# Mutating a helical minibinder against a bacterial polyketide cyclase

The binder covers a largely hydrophobic patch on a bacterial polyketide cyclase, formed by loops rich in proline and leucine and an adjoining helix that carries both nonpolar and basic side chains. The binder is a 93-residue minibinder with three helices at the interface. Every structure and binding outcome described here is a computational prediction, with no measurement behind it.

Target sequence: MIFQKGYNHLYKYITTEKLVWKKQVTIKTKATPEQVWKLWSDVDNWNSWDTQTEYSSLNGDFEVGTELIIKPAGGPKSKCKLIEVSPKKSFTVLGSLPLTKMYFIHELEKKGSETSITHSVEMKGPLTFMFSRIIGKNMEEELKEAMDNLSKMAENS

Starting binder: NEFDEIMDKIIRRKNKEIFEKWEEIVGDEEAMEELLEEVEKAPEEFEEIEEELEEEYGEDEEDELEDELLIIAQGLVLKVLDKVMERRKKRKQ

The two are predicted to dock like this:
């Protein structure tokens, strides 16, 4: 309630460019969408392929509305929520920082004998100008590393 | 190098301070409303500083520029948090 109300007041004074930040990485894998989805939906074991995650846990089934905890390496524990789940195609996690929403977007696209994996991170809110510089500093490199590990693990599964 | 290590330490300390202050007020609806009002101009103020500072730095100083901009952004946020917390403290007296 409180954040939604105050957030609406800010829109008339701040441009979208100052309130929005996005980075994305795409790789190709020989794994099938089913093989990648198995690892993505196994939230409790994300740290087996993502070295930037200390631990993570899903509080329920892998579906819209389910809450999850993510503890990044070197950062504070965060309560998040699944806000989009399209099995074997995509899912999105919503995280919260002070006055800032973070979206972790995951997409698969089958392209012939290969699969395209895309991970995107978006930030929206009045403190994006600060958090994008803190969290986004090495984002593309960290995403690429995690995604390469994910691909290797999926190909061998 | 020593400069990168010093800047990283300052940035981490300011991050910790921001989150600690945030945690102190996040459950206080009135403080949150005040925070939203006070932060309204921070993105525009930062953009003006960013534009001026980019004129002072060369292409081979990009890492130094980014570290300074991050610390300035943290400073703007801390300034707002401190103001809200001071008002909250007076309300509780």
């Amino acid at each position: 309630m409180i954040f939604q109300k105050g957030y609406n007041h800010l829109y008339k004074y701040i441009t979208t460019e100052k309130l929005v930040w996005k980075k994305q990485v795409t790789i190709k894998t020989k794994a099938t969408p089913e093989q990648v989805w198995k690892l993505w939906s196994d939230v409790d074991n994300w740290n087996s392929w993502d070295t930037q995650t200390e631990y993570s846990s899903l509080n329920g089934d892998f579906e819209v509305g389910t809450e999850l905890i993510i503890k990044p390496a070197g950062g504070p524990k965060s309560k998040c929520k699944l806000i989009e789940v399209s099995p074997k195609k995509s899912f999105t996690v919503l995280g919260s920082l002070p006055l800032t929403k973070m979206y972790f977007i995951h997409e698969l696209e089958k392209k012939g004998s290969e699969t395209s994996i895309t991970h995107s991170v978006e930030m929206k809110g009045p403190l994006t100008f600060m958090f994008s510089r803190i969290i986004g500093k090495n984002m593309e490199e960290e995403l690429k590393e995690a995604m390469d590990n994910l691909s290797k693990m999926a190909e061998n599964s | 190098n020593e400069f990168d290590e010093i800047m990283d330490k300052i940035i981490r300390r300011k991050n910790k301070e921001i989150f600690e202050k945030w945690e102190e007020i996040v459950g206080d609806e009135e403080a949150m409303e005040e925070l939203l009002e006070e932060v309204e101009k921070a993105p525009e103020e930062f953009e003006e500083i960013e534009e001026e500072l980019e004129e002072e730095y060369g292409e081979d100083e990009e890492d130094e520029l980014e570290d300074e901009l991050l610390i300035i952004a943290q400073g703007l946020v801390l300034k707002v948090l401190d103001k809200v917390m001071e008002r909250r403290k007076k309300r509780k007296q």

Each mutant is built from and compared with the template, meaning the best design up to that point. Mutations always refer to the binder.

## 1. Q74L

Q74L makes the modelled interface deteriorate sharply. In the template, Q74 of helix 3 lies against target M130. Leucine would seem a natural partner for methionine, yet the mutant cannot be placed reliably on the target, and the contacts do not explain why. The starting design remains the template.

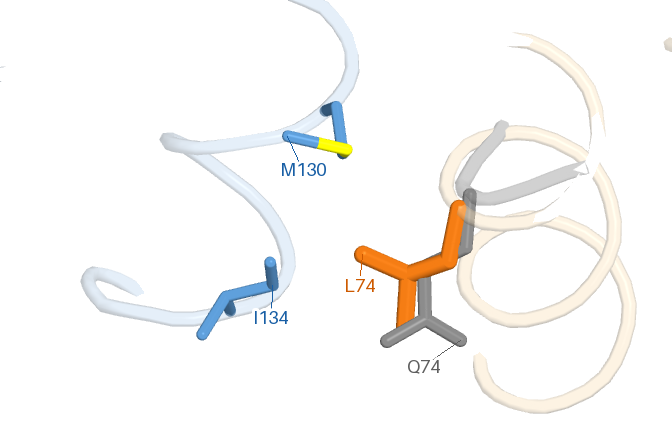
Q74L laid onto the earlier design's pose near target M130 and I134, with the old side chain gray, the new one orange and target residues blue. The close-ups each come from a single predicted structure, whose polar contacts are dashed; some don't hold up in repeat predictions, and the text doesn't count them.

## 2. F46V

With F46V, predicted binding is reduced. F46 in helix 2 spans target F129 and R133, whereas valine reaches only F129. Contact with target P126 also passes from binder V39 to L36. The shorter side chain probably covers too little of the target helix, and F46 stays.

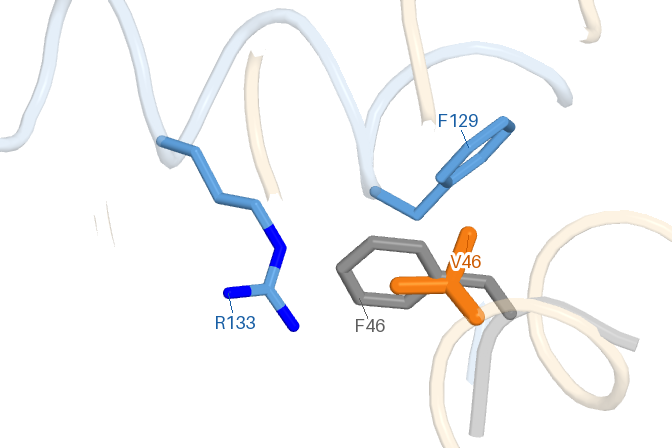
F46V beside target F129 and R133, with the old binder laid onto the new pose.

## 3. P43A+E66Q+Q74E

Computed binding goes down steeply for P43A+E66Q+Q74E, which yields no dependable pose. In the template, P43 touches target P126 and F129, E66 forms a salt bridge with target R133, and Q74 meets target M130. Neutralizing E66 or putting a charge beside the methionine could each be costly, but their effects cannot be separated. None of the three is kept.

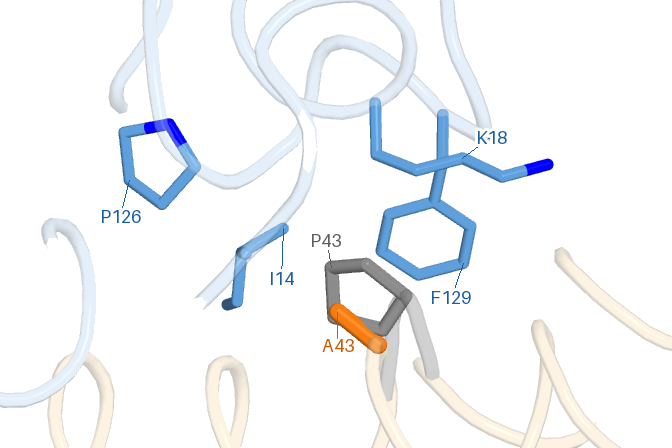
P43A with target I14, K18, P126 and F129.

## 4. F46S

F46S greatly reduces predicted binding, leaving the binder's placement uncertain. Small, polar serine offers little to replace the ring that rests on target F129 and R133. Together with the milder loss for valine, this suggests that position 46 needs nonpolar bulk. The template is unchanged.

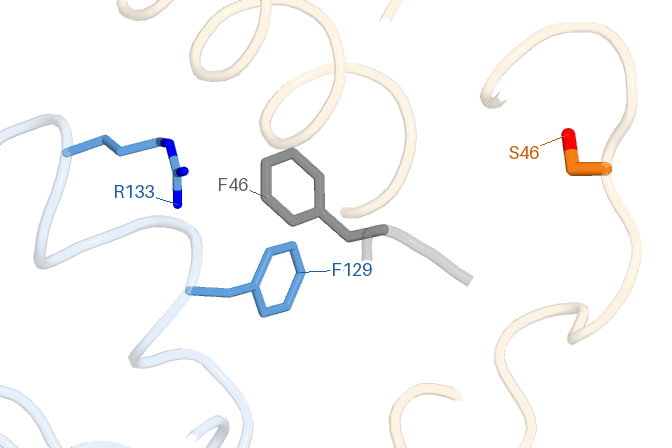
F46S laid onto the earlier design's pose, next to target F129 and R133.

## 5. V77M

The modelled interface deteriorates badly with V77M, and no trustworthy complex emerges. V77 in helix 3 nestles against target L127 and M130. Methionine is also hydrophobic but longer, so the likely problem is a lack of room. Valine is retained.

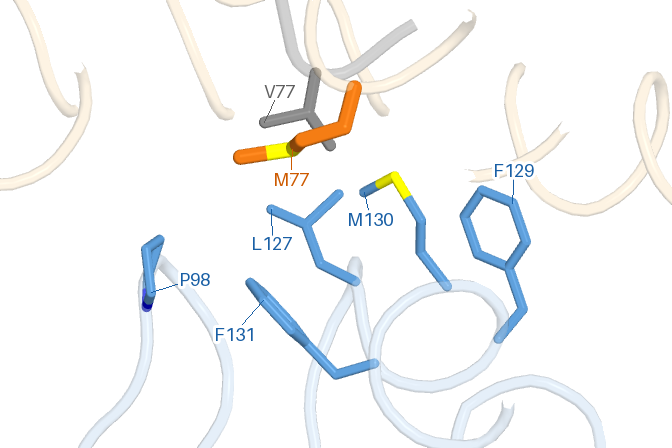
V77M among target P98, L127, F129, M130 and F131.

## 6. P43E

P43E improves predicted binding. The proline in helix 2 touches target P126 and F129, and glutamate keeps only F129. Binder A42 also loses F129, while in helix 3 L69 gains target R133 and Q74 gains target I134.

The glutamate forms no salt bridge, so the benefit may be indirect: proline lacks a backbone NH for helical hydrogen bonding, and replacing it could let the helices settle differently. This mutant becomes the template.

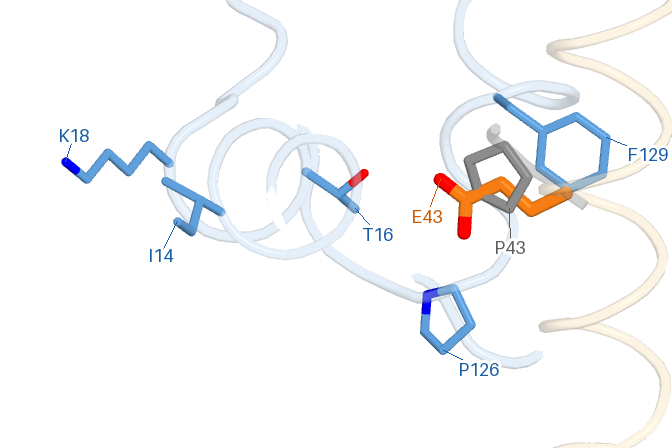
P43E with target I14, T16, K18, P126 and F129.

## 7. N15L+W22V+E44D

For N15L+W22V+E44D, computed binding goes down. In helix 1, L15 makes firm contact with target F131 and I134, which asparagine only grazes. V22 keeps target P98 and picks up Y7, but loses the tryptophan's contact with L99. Position 44 has no consistent partner with either side chain. Losing the large ring is a plausible cause, though it is not tested alone, and all three mutations are dropped.

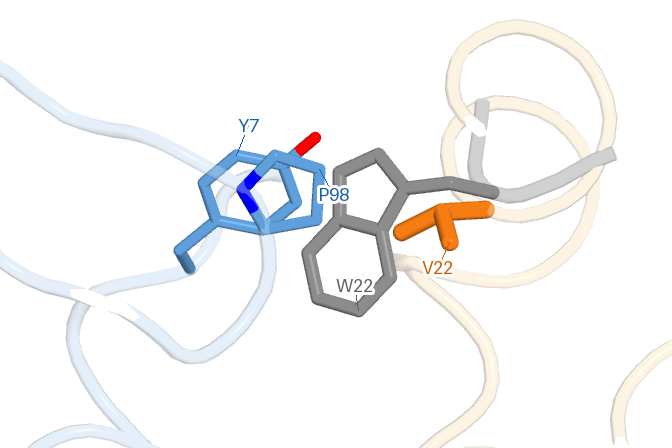
W22V near target Y7 and P98, with the old binder laid onto the new pose.

## 8. Q74L

Q74L, now on the template carrying E43, leaves predicted binding essentially unchanged. Leucine lies against target M130 and I134, just as glutamine does. The mutation that is so damaging in mutant 1 is tolerated here, so its effect appears to depend on the surrounding design. Q74 stays in the template.

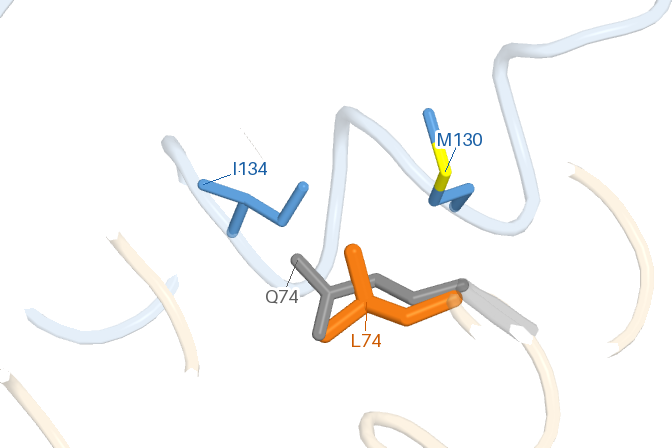
Q74L against target M130 and I134, with the old binder laid onto the new pose.

## 9. E44Q+L69A+A73M

Predicted binding is much reduced by E44Q+L69A+A73M, and no pose can be assigned with confidence. E44 has no regular target partner, but L69 leans on target R133 and A73 sits against target F129 and M130. Trimming the leucine may remove support, and enlarging the alanine may crowd the target helix. The blame cannot be divided, and the set is discarded.

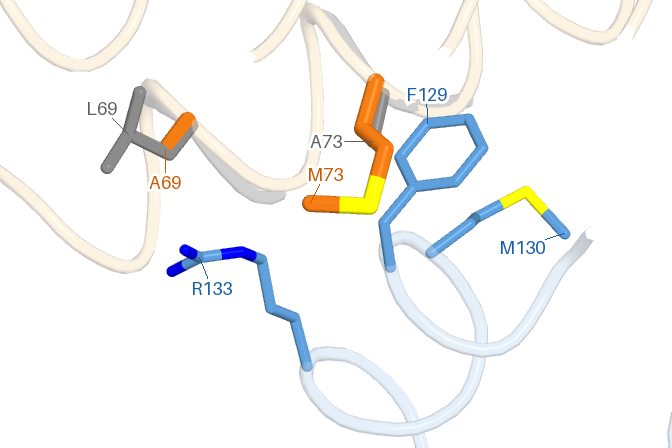
A73M and L69A laid onto the earlier design's pose, by target F129, M130 and R133.

## 10. L36K+L70A+Q74R

L36K+L70A+Q74R sends computed binding far down, with no convincing docked arrangement. In the template, L36 covers target L99 and P126, L70 meets R133 and I134, and Q74 meets M130 and I134. The mutant removes two leucines and adds positive charge facing a surface that is hydrophobic and basic. Any of these changes might be responsible, and none is carried forward.

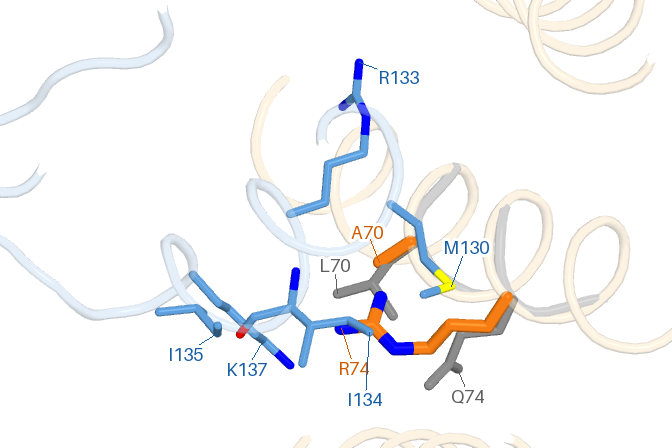
Q74R and L70A laid onto the earlier design's pose, with target M130, R133, I134, I135 and K137.

## 11. E40S

E40S makes no appreciable difference to predicted binding. In this template, E40 of helix 2 hydrogen-bonds to target Y13, which the shorter serine only brushes. That bond apparently contributes little. The template keeps E40.

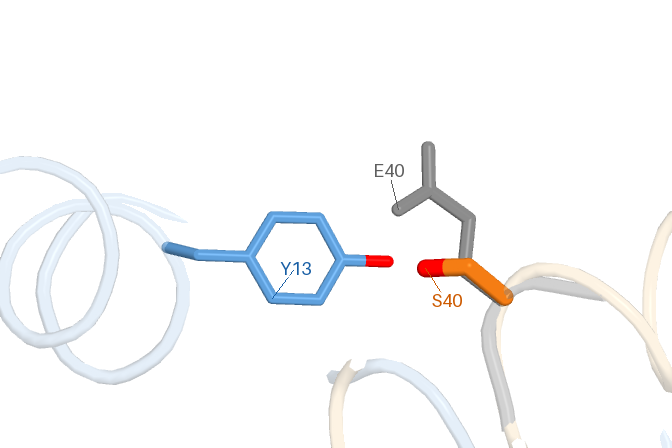
E40S near target Y13, with the old binder laid onto the new pose.

## 12. G27N+L70D+Q74L

The modelled interface improves with G27N+L70D+Q74L. Where L70 simply rests against target R133 and I134, D70 forms salt bridges with R133 and K137 while still touching I134. L74 preserves the glutamine's contacts with target M130 and I134. Loop position 27 has no lasting target contact before or after, and binder A73 loses target F129.

Pairing an acid with the basic side chains is an attractive explanation, especially as Q74L alone is neutral on this template. D70 is never tested by itself, however, so the gain belongs to the combination. All three mutations enter the template.

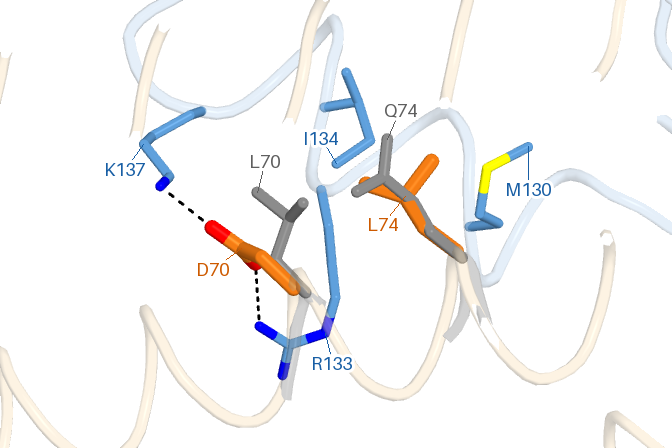
L70D and Q74L with target M130, R133, I134 and K137, the old binder laid onto the new pose.

## 13. G75D

Computed binding goes up with G75D. Neither glycine nor aspartate at this helix 3 position makes a steady contact with the target. Elsewhere, binder M32, L36 and D70 lose touch with target L10, Y13 and I134, respectively, so the contacts do not account for the gain. Replacing a flexible glycine may steady the helix, or the added negative charge may suit the basic patch from a distance. D75 joins the template.

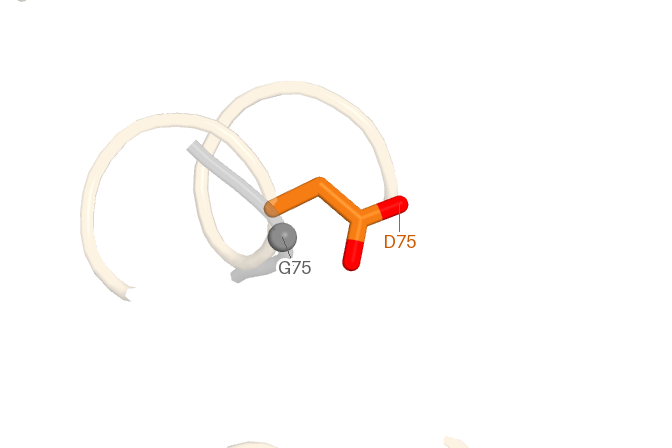
G75D, with no target residue close enough to be drawn.

## 14. E66D

Predicted binding stays about the same with E66D. Aspartate retains both the salt bridge and the backbone hydrogen bond to target R133, and adds a salt bridge to K137. Meanwhile, binder R12 loses contact with target G74. Either acid seems to serve here, and the extra charge pair brings no net gain. E66 remains.

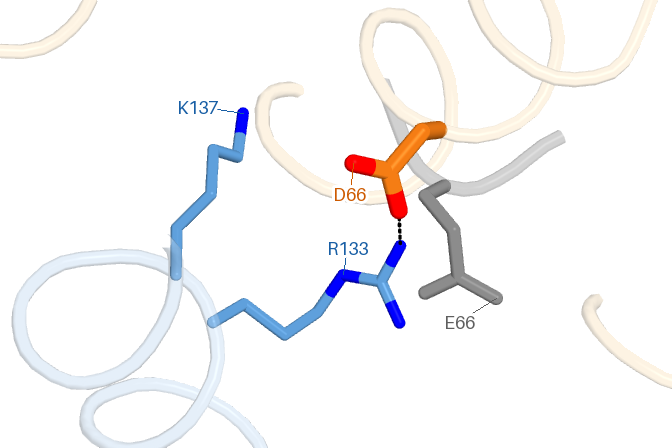
E66D beside target R133 and K137.

## 15. A42H

A42H causes a large drop in computed binding, and the binder no longer has a well-defined position. A42 in helix 2 makes only glancing contact with target F129. Histidine's bulkier, more polar ring may not fit between the binder's helices and that phenylalanine. Alanine is kept.

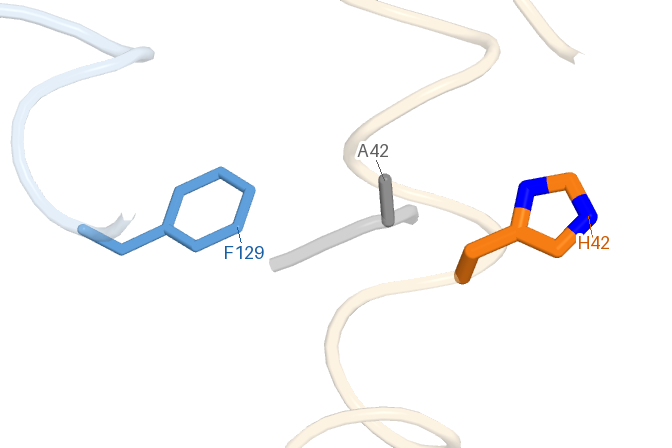
A42H laid onto the earlier design's pose, next to target F129.

## 16. V77I

With V77I, the modelled interface deteriorates markedly. The binder shifts, and isoleucine meets target F129, M130 and R133 where valine meets L127 and M130. Helix 1 moves too: N15 and I18 gain target I134, and W22 gains M130. Binder I11 loses target I134, R12 loses G74, and I18 loses M130.

As with methionine, a larger side chain seems not to fit, even when it adds just one carbon. V77 is retained.

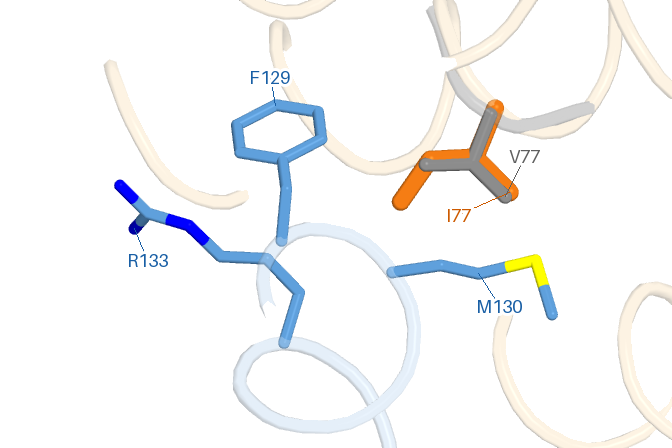
V77I with target F129, M130 and R133, the old binder laid onto the new pose.

## What the target wants from a binder

The best design overall is mutant 13, which carries G27N+P43E+L70D+Q74L+G75D. Its interface is modelled with confidence, and its predicted binding is much improved over the start.

Final binder: NEFDEIMDKIIRRKNKEIFEKWEEIVNDEEAMEELLEEVEKAEEEFEEIEEELEEEYGEDEEDELEDELDIIALDLVLKVLDKVMERRKKRKQ

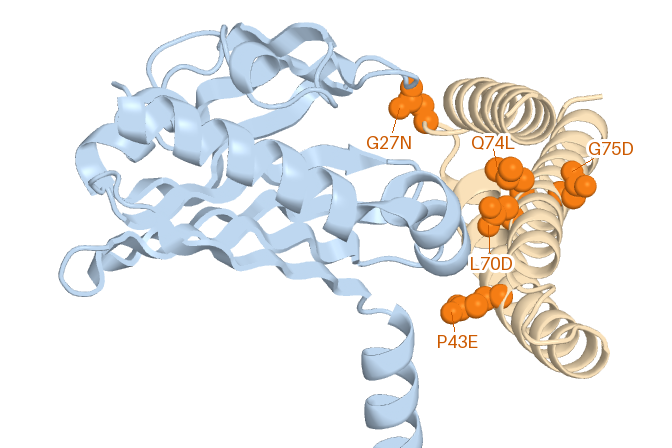
The whole final complex, with the target pale blue, the binder pale orange and side chains that differ from the start as orange spheres.

The predictions favor nonpolar cover for the target's loops. Binder F19 and W22 lie over target P98, while M32, L35, L36 and V39 line the surface formed by L99, P126 and L127. None of these binder residues is mutated alone, so their importance is inferred mainly from contacts.

Along the target helix, size appears to matter. Binder position 46 does best with phenylalanine across target F129 and R133, and position 77 with compact valine against L127 and M130. Alanine suits position 42 and probably 73, although the latter is changed only in combination. With E43 present, position 74 accepts glutamine or leucine.

Target R133 and K137 are matched by acids, supplied by binder E66, D67 and D70. The models also prefer glutamate to proline at 43 and aspartate to glycine at 75, possibly for the sake of the binder's own helices.

The predictions argue against shrinking F46 or enlarging A42 or V77. Less certainly, they disfavor trimming W22 or L69 and placing positive charges at 36 and 74.